User: The target is a DUF2187 domain-containing protein from Bacillales, possibly a single domain of it: MLVKAKDFKAGMIIELEMMASYHASKNKVTKVVEIEEDVFYSEGDKEVMVDFIDYETKKGGVIILNPLQDYILVNG

The starting antibody Fv, numbered sequentially along each chain, is: VH: QVQLKQSGPGLVAPSQSLSITCTVSGFSLTELTVSWVRQPPGKGLEWLGVIGTDGIKYYNSALKSRLTISKDNSKSQVFLKMNSLQSEDTARYYCASAEKGKTPLAYWGQGTSVTVSA VL: DVLMTQSPLSLPVSLGDQASISCRSSQSLVDSDGDTYLEWYLQKPGQSPKLLIYKASNRASGVPNRFSGSGSGTDFTLKISRVEAEDLGVYYCFQDFSFNLTFGGGTKLEIK

Folding the sequences together gives this model.
Amino acid sequence: MLVKAKDFKAGMIIELEMMASYHASKNKVTKVVEIEEDVFYSEGDKEVMVDFIDYETKKGGVIILNPLQDYILVNG
Amino acid sequence: QVQLKQSGPGLVAPSQSLSITCTVSGFSLTELTVSWVRQPPGKGLEWLGVIGTDGIKYYNSALKSRLTISKDNSKSQVFLKMNSLQSEDTARYYCASAEKGKTPLAYWGQGTSVTVSA
Amino acid sequence: DVLMTQSPLSLPVSLGDQASISCRSSQSLVDSDGDTYLEWYLQKPGQSPKLLIYKASNRASGVPNRFSGSGSGTDFTLKISRVEAEDLGVYYCFQDFSFNLTFGGGTKLEIK
Repeated sequence: MLVKAKDFKAGMIIELEMMASYHASKNKVTKVVEIEEDVFYSEGDKEVMVDFIDYETKKGGVIILNPLQDYILVNG
Repeated sequence: QVQLKQSGPGLVAPSQSLSITCTVSGFSLTELTVSWVRQPPGKGLEWLGVIGTDGIKYYNSALKSRLTISKDNSKSQVFLKMNSLQSEDTARYYCASAEKGKTPLAYWGQGTSVTVSA
Repeated sequence: DVLMTQSPLSLPVSLGDQASISCRSSQSLVDSDGDTYLEWYLQKPGQSPKLLIYKASNRASGVPNRFSGSGSGTDFTLKISRVEAEDLGVYYCFQDFSFNLTFGGGTKLEIK
């Protein structure tokens, strides 16, 4: 099931394609994350701020996404 | 040879915004990740955020509400903007880049000294 | 955040001595790919930081072989086999494994 970044809600489990690290910047990995906060989106915004918790490490992070981009919702 | 040159103001009034430009030469921004790092006087290094080769950004969560990182690939420029500056934001601000598929922060700008004074 | 703790804070040496600098992380930096995402940087007085070591033990291009990194999991060491004047400055470890990305507090290498 797909969900747009603008529609992310706290507790959703999402597959994100993220950079592995700086020295592997060309290589991306699929990470499973939990959305920590409902995404705040106003019509016309070009970016949304997404607070996430890495499902594996349990550490939080902040990623900036295109609100109209689709992502795989794992728990929906 | 990759070079990062920084520009931007050195003195900022409290509650104002900081804008710094990092101009990259010798390599395409589509092949580099660029991080911003700051260093308060006499203190250590603090990571602020990163913009990837694809334009996806990651921000330090403590600064997320005040921070904007962006780039213009055609101009080889990466931008840092921080709003609502206070005295604790006084620091030397660096851009640093990692080459795709290579070593991490291998290339550093000269730094921009920013002083926030009342 | 992953806490990065360096020791000692200051390391006085004589030229030609061996130096050893410790970094400890509050969690493992080993990824599922088997690589360890720990880096060492040197900042000489008045200069920008310079990458020395990445993935715990790999020397960056142009770094002399008197620098070596080692360690696993959470405990890391940077060794300098014979300290030269150009090696003086502040050494930082850095983890790029987990957001937020974090530096250690630094170790100042200085002349006795």

All structures and binding effects here come from computer prediction, not laboratory measurement.

What verdict would you give heavy T33F for binding the target?

Model: Unfavourable; predicted binding goes down. Heavy Thr33, in CDR-H1, only grazes target Met19 and Tyr22. Phenylalanine packs against target Met19, but heavy Val50 loses target Tyr22 and light Phe99 loses target Met18. The ring probably unsettles its neighbours' packing.

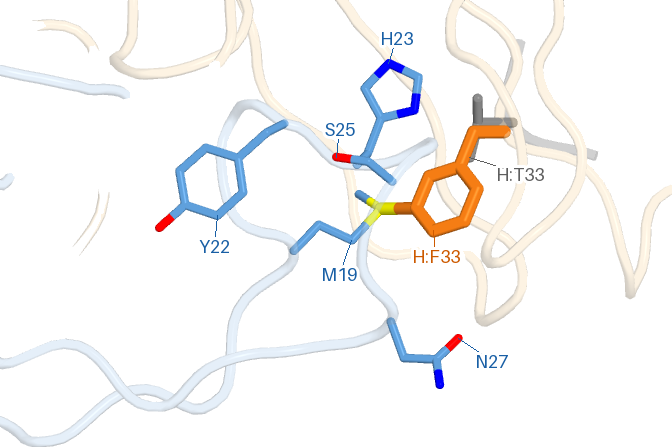
Heavy T33F near target Met19, Tyr22 and His23, with the old side chain gray, the new one orange and target residues blue. In every panel, a dashed line is a polar contact in that particular model; the text follows the consensus of the predictions, so the two can differ.

User: Comment on whether light F99Y favours or disfavours binding.

Model: It favours binding in the prediction. Light Phe99, in CDR-L3, rests against target Met18. Tyrosine keeps that contact, adds target Phe52, Asp54, Gly60 and Gly61, and hydrogen-bonds to target Asp54 and, through backbone, Tyr22. A ring with a polar tip seems to suit this partly greasy, partly polar patch. This becomes the current lead.

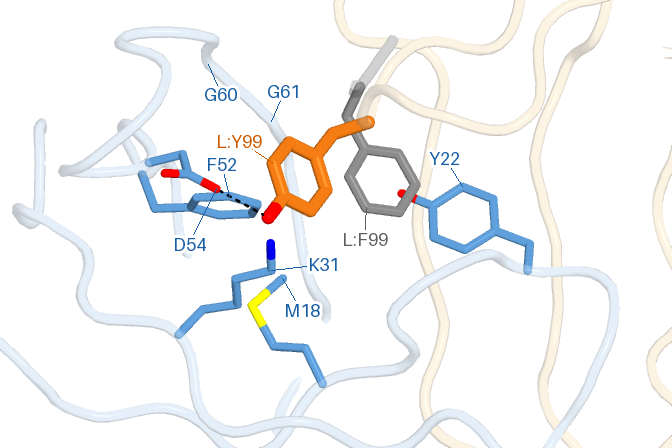
Light F99Y among target Met18, Tyr22, Phe52, Asp54, Gly60 and Gly61.

User: Does the light L101M variant represent an improvement?

Model: No, a predicted regression. Light Leu101, in CDR-L3, lies against target Tyr22, and methionine reaches target His23 too. However, light Tyr37 loses that histidine, and heavy Tyr58 loses its hydrogen bond to the target Met19 backbone while gaining target Phe52. Leucine's shape may fit better.

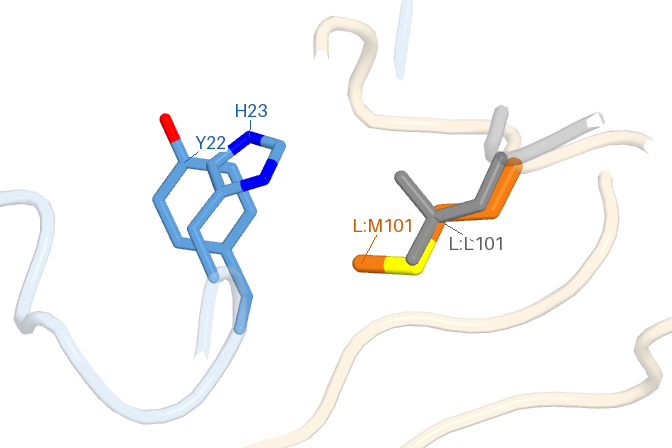
Light L101M beside target Tyr22 and His23.

User: Could you help me understand how heavy K57Y affects recognition of the target?

Model: Predicted recognition suffers badly. Heavy Lys57, in CDR-H2, forms a salt bridge with target Glu47 and both packs and pairs backbones with target Ile64. Tyrosine cannot supply the charge, but the variant's placement is too uncertain to say which contacts survive.

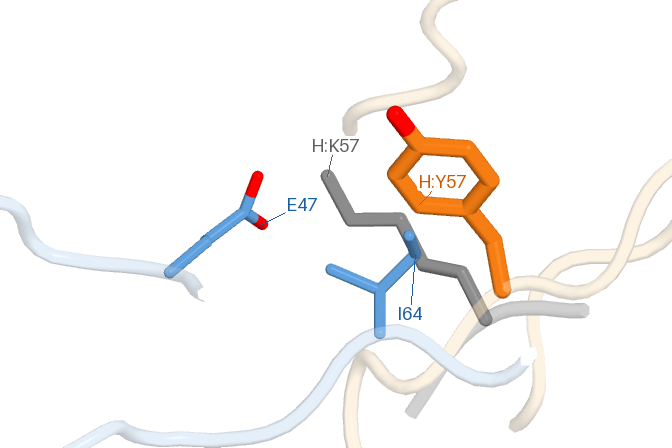
Heavy K57Y, laid onto the earlier design's pose, with target Glu47 and Ile64.

User: Does heavy A98H improve binding, or is it a liability?

Model: Neither; it is predicted to be about neutral. Heavy Ala98, in CDR-H3, sits against target His23. Histidine merely brushes target His23 and Ser25, and heavy Val50 slips off target Tyr22. The extra bulk appears to buy nothing, so alanine stays.

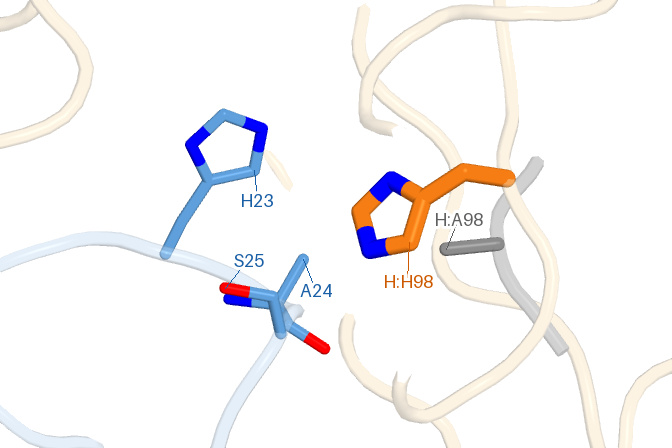
Heavy A98H near target His23, Ala24 and Ser25.

User: What is your verdict on heavy K57L?

Model: Strongly unfavourable; computed binding falls steeply. Leucine preserves both the backbone hydrogen bond and the packing with target Ile64, but the salt bridge to target Glu47 disappears. Together with the tyrosine result, this suggests that the positive charge matters here.

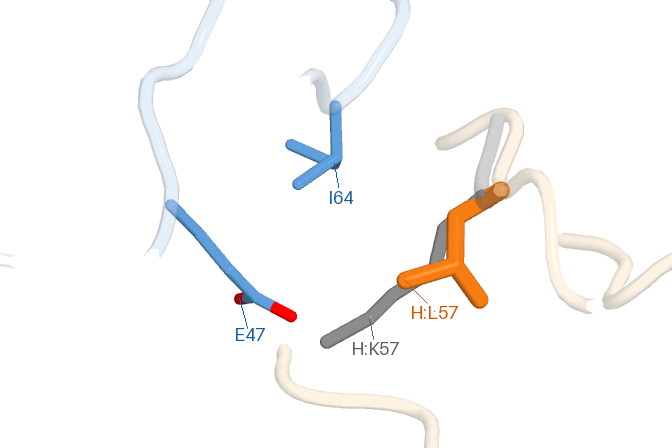
Heavy K57L with target Glu47 and Ile64.

User: Does light S98W favour or disfavour binding?

Model: It heavily disfavours predicted binding. Light Ser98, in CDR-L3, hardly meets target Tyr22. Tryptophan reaches target Lys31, Asp54, Glu56 and Thr57, but the binder shifts, and light Tyr99 loses target Phe52 and Asp54. The large ring seems to win its contacts at its neighbour's expense.

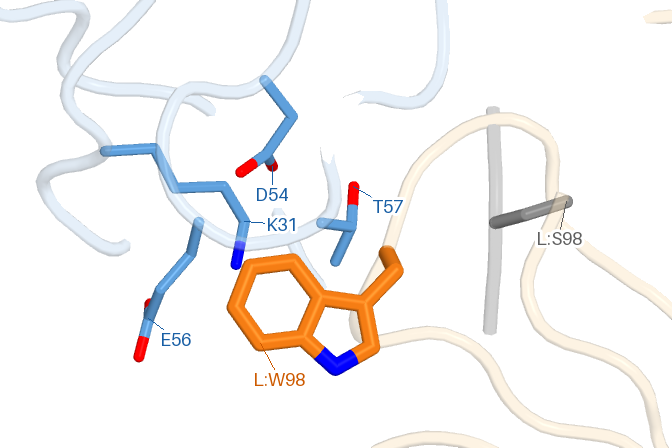
Light S98W with target Lys31, Asp54, Glu56 and Thr57.

User: Is the heavy G101E variant an improvement?

Model: Yes, a predicted improvement. Heavy Gly101, in CDR-H3, only skims target Ala24 and Lys26, whereas glutamate makes a backbone-to-backbone hydrogen bond with target His23. Replacing flexible glycine may steady the loop; no salt bridge appears. The edit joins the current lead.

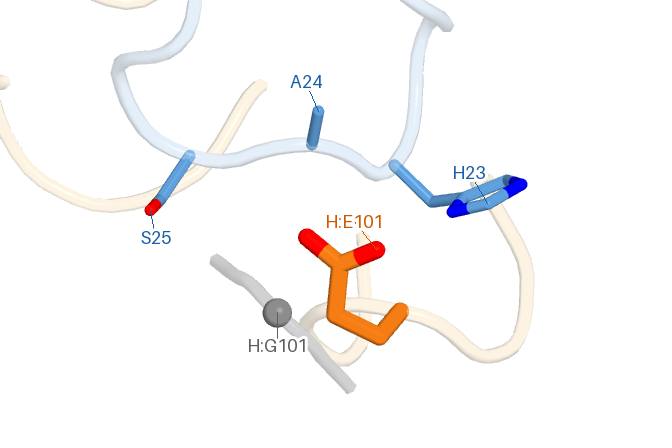
Heavy G101E, with the old binder laid onto the new pose, near target His23, Ala24 and Ser25.

User: How does heavy I56Q affect recognition?

Model: Recognition improves in the prediction. Isoleucine and glutamine both lean on target Ile63 from this CDR-H2 position, so the contacts leave the gain unexplained. Glutamine's amide could suit an edge near exposed target backbone. It is carried forward.

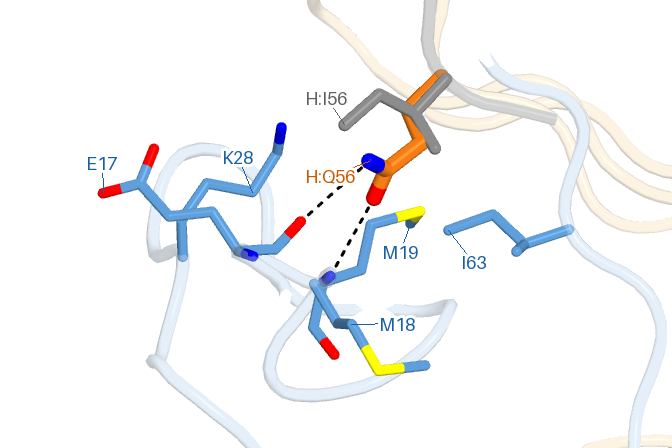
Heavy I56Q with target Glu17, Met18, Met19, Lys28 and Ile63.

User: Do light F97W, S98D and N100R together improve binding, or are they a liability?

Model: They improve predicted binding. In CDR-L3, light Trp97 keeps phenylalanine's packing and backbone hydrogen bond with target Lys59. Light Ser98 and Asn100 scarcely engage the target, whereas light Asp98 and Arg100 both hydrogen-bond to the target Gly60 backbone, and the arginine lies across target Gly60 and Gly61. Glycines leave a strand accessible, which plausibly suits these polar partners.

Heavy Lys64 also gains a salt bridge to target Glu37, while light Tyr99 loses target Asp54. No single edit can take the credit, and all three enter the current lead.

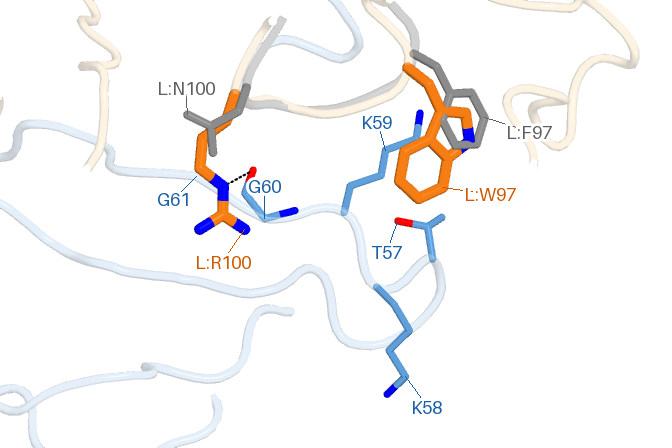
Light N100R and F97W along target Thr57, Lys58, Lys59, Gly60 and Gly61.

User: How would you judge light L101P?

Model: Unfavourable; modelled binding drops. Proline still meets target Tyr22, as leucine does. Nearby light Tyr99 regains its hydrogen bond to target Asp54, but loses its backbone bonds with target Met19 and Gly60 and its packing on target Tyr22. Like methionine, proline seems to disturb the surroundings that leucine supports.

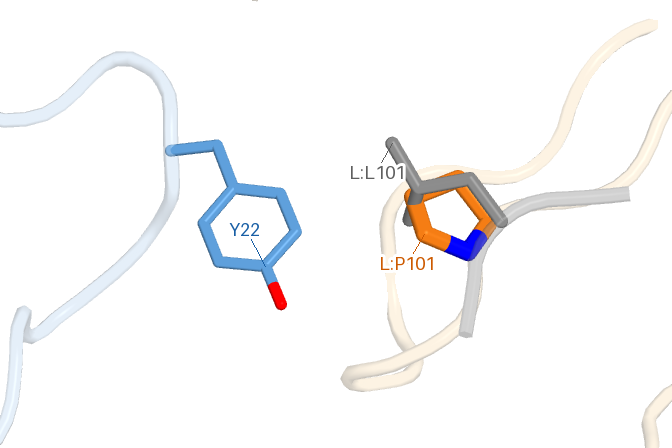
Light L101P beside target Tyr22.

User: Comment on whether heavy G52Q favours binding.

Model: It disfavours binding, as computed. Heavy Gly52, in CDR-H2, makes only glancing contact with target Met19. Glutamine packs there, but heavy Thr33 loses that methionine, and heavy Gln56 loses the hydrogen bonds it makes in the current lead to the target Glu17 and Met19 backbone. Glycine probably leaves these neighbours room.

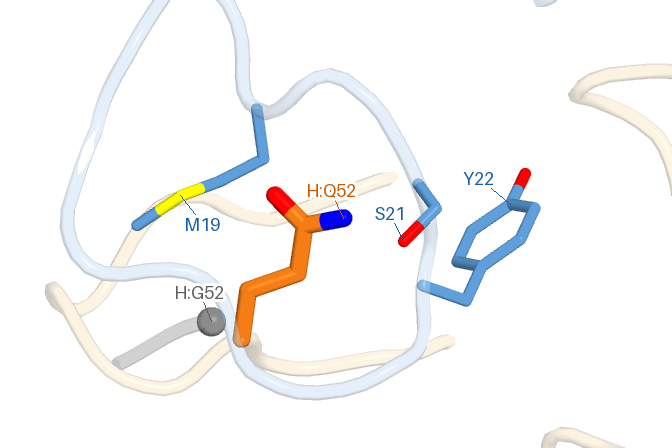
Heavy G52Q near target Met19, Ser21 and Tyr22.

User: Does the heavy P104E variant represent an improvement?

Model: No, the prediction is a regression. Heavy Pro104, in CDR-H3, rests on target His23, while glutamate finds no lasting partner. Heavy Thr103 picks up the histidine, but heavy Thr33 loses target Met19 and its hydrogen bond to the target Tyr22 backbone. Proline may provide both packing and loop shape.

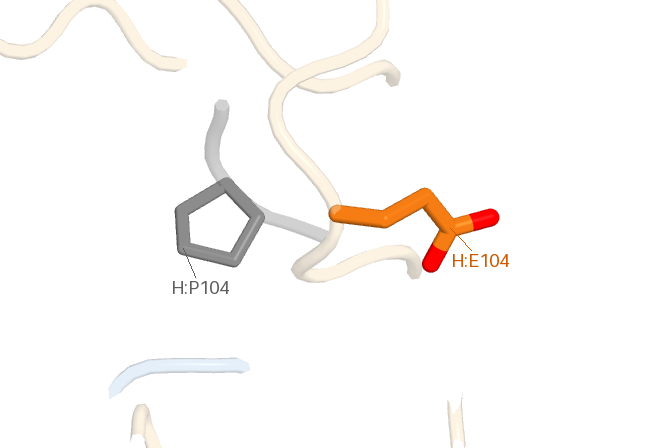
Heavy P104E, with the old binder laid onto the new pose and no target residue close enough to draw.

User: Help me understand what light Y37T does to recognition.

Model: Recognition is expected to suffer greatly. Light Tyr37, in CDR-L1, packs against target His23, which the shorter threonine apparently cannot reach. Despite some new CDR-L3 contacts, heavy Tyr58 loses target Phe52 and heavy Lys64 loses its salt bridge to target Glu37. The ring may help seat the whole Fv.

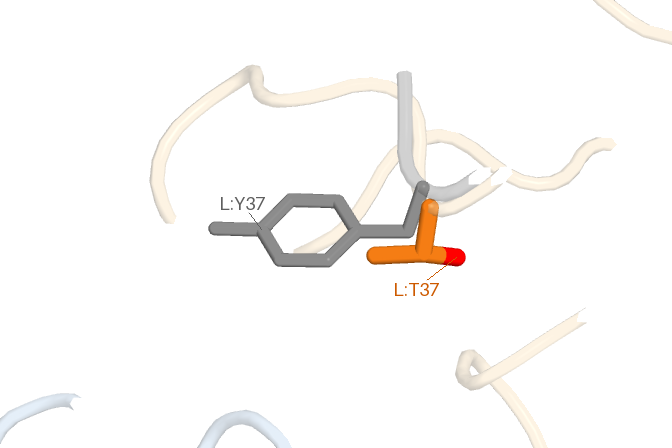
Light Y37T, with the old binder laid onto the new pose and no target residue near enough to show.

User: Does light D96G help binding, or is it a liability?

Model: It's a predicted liability. Light Asp96, in CDR-L3, hydrogen-bonds to target His23, and glycine has no side chain to do so. Heavy Thr33 also loses target Met19 and Tyr22. A new salt bridge between heavy Glu31 and target Lys26 apparently fails to compensate.

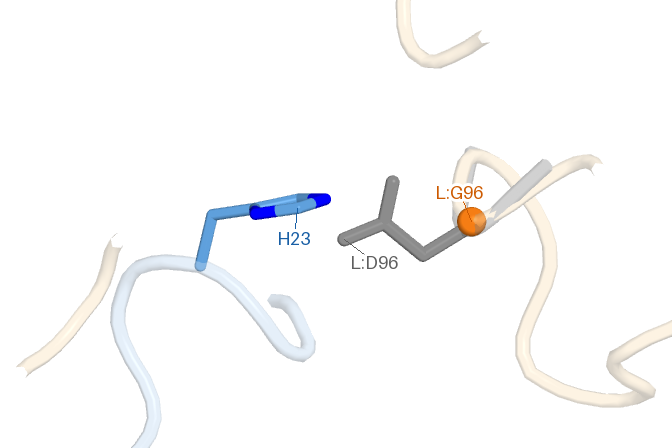
Light D96G beside target His23.

User: What verdict would you give heavy G52Q and P104E combined with light Y37D?

Model: Very unfavourable; predicted binding goes down sharply. Heavy Gln52 now packs against target Tyr22, but heavy Glu104 and light Asp37 give up the packing that proline and tyrosine provide around target His23. Both heavy edits are setbacks alone. The aspartate's share is not isolated, though the result fits a need for a ring there.

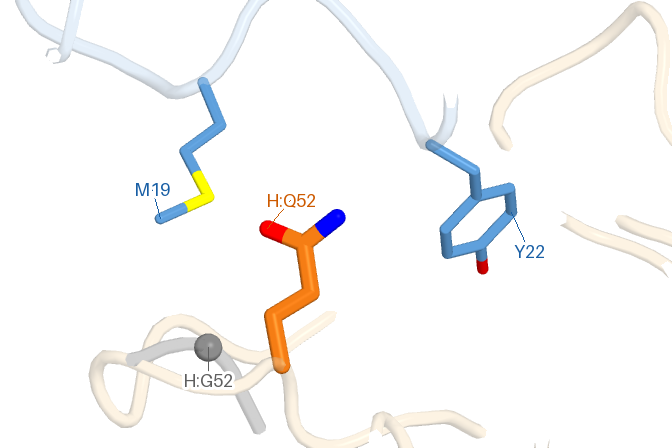
Heavy G52Q with target Met19 and Tyr22.

User: Do heavy E31S and P104E with light L101P favour or disfavour binding?

Model: They disfavour predicted binding. Neither glutamate nor serine at heavy 31, in CDR-H1, holds a consistent target contact. Light Pro101 stays on target Tyr22, heavy Glu104 gives up target His23, and heavy Thr33 loses target Met19 and Tyr22. Heavy P104E and light L101P each fare worse alone, so the serine's effect remains unclear.

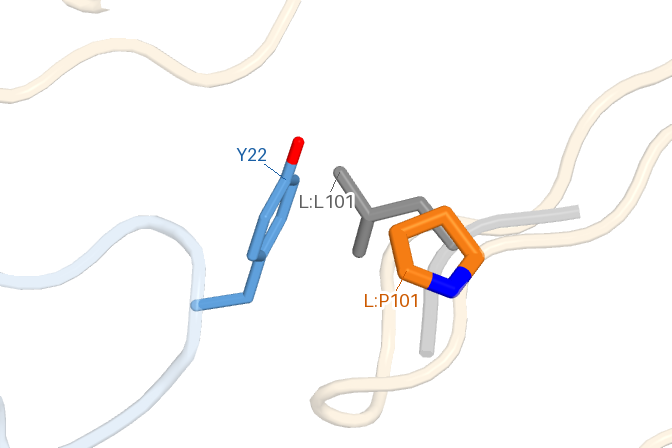
Light L101P next to target Tyr22.

User: Which design comes out best overall?

Model: The one carrying heavy I56Q and G101E with light F97W, S98D, F99Y and N100R. Its interface is confidently modelled, and it is predicted to bind far better than the start.

Its sequence is: VH: QVQLKQSGPGLVAPSQSLSITCTVSGFSLTELTVSWVRQPPGKGLEWLGVIGTDGQKYYNSALKSRLTISKDNSKSQVFLKMNSLQSEDTARYYCASAEKEKTPLAYWGQGTSVTVSA VL: DVLMTQSPLSLPVSLGDQASISCRSSQSLVDSDGDTYLEWYLQKPGQSPKLLIYKASNRASGVPNRFSGSGSGTDFTLKISRVEAEDLGVYYCFQDWDYRLTFGGGTKLEIK

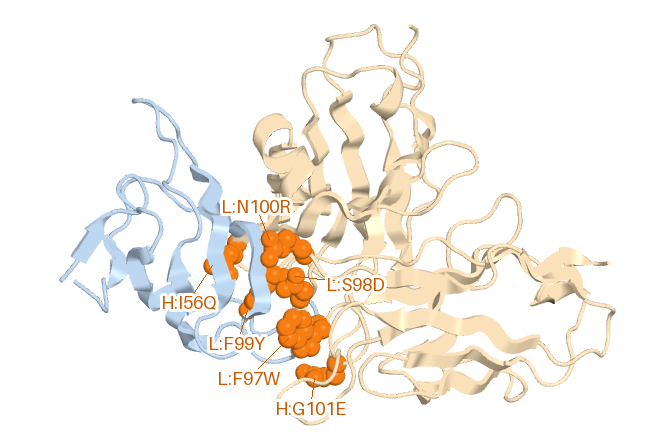
The whole final complex, with the target pale blue, the binder pale orange and side chains that differ from the start as orange spheres.

User: What does this target want from a binder?

Model: The predictions favour a close fit around the target loop bearing Tyr22 and His23. Heavy Trp47, Val50 and Tyr58 and light Leu101 offer hydrophobic surfaces to the tyrosine. The histidine takes a ring at light 37, a hydrogen-bonding aspartate at light 96, proline at heavy 104 and a backbone bond from heavy Glu101.

Along the target strand from Lys59 to Ile64, they favour backbone hydrogen bonds from CDR-L3 and CDR-H2, with light Trp97, Asp98 and Arg100 supported as a set. Tyrosine at light 99 spans target Met18, Phe52 and Gly60, and glutamine suits heavy 56. Heavy Lys57 supplies positive charge to target Glu47, and heavy Lys64 to target Glu37 and Asp51.

The predictions argue against large rings at heavy 33 or light 98, glutamine in place of heavy Gly52, methionine or proline at light 101, and above all removing the charge at heavy 57 or the ring at light 37. A new contact tends to be a poor trade when it dislodges those around it.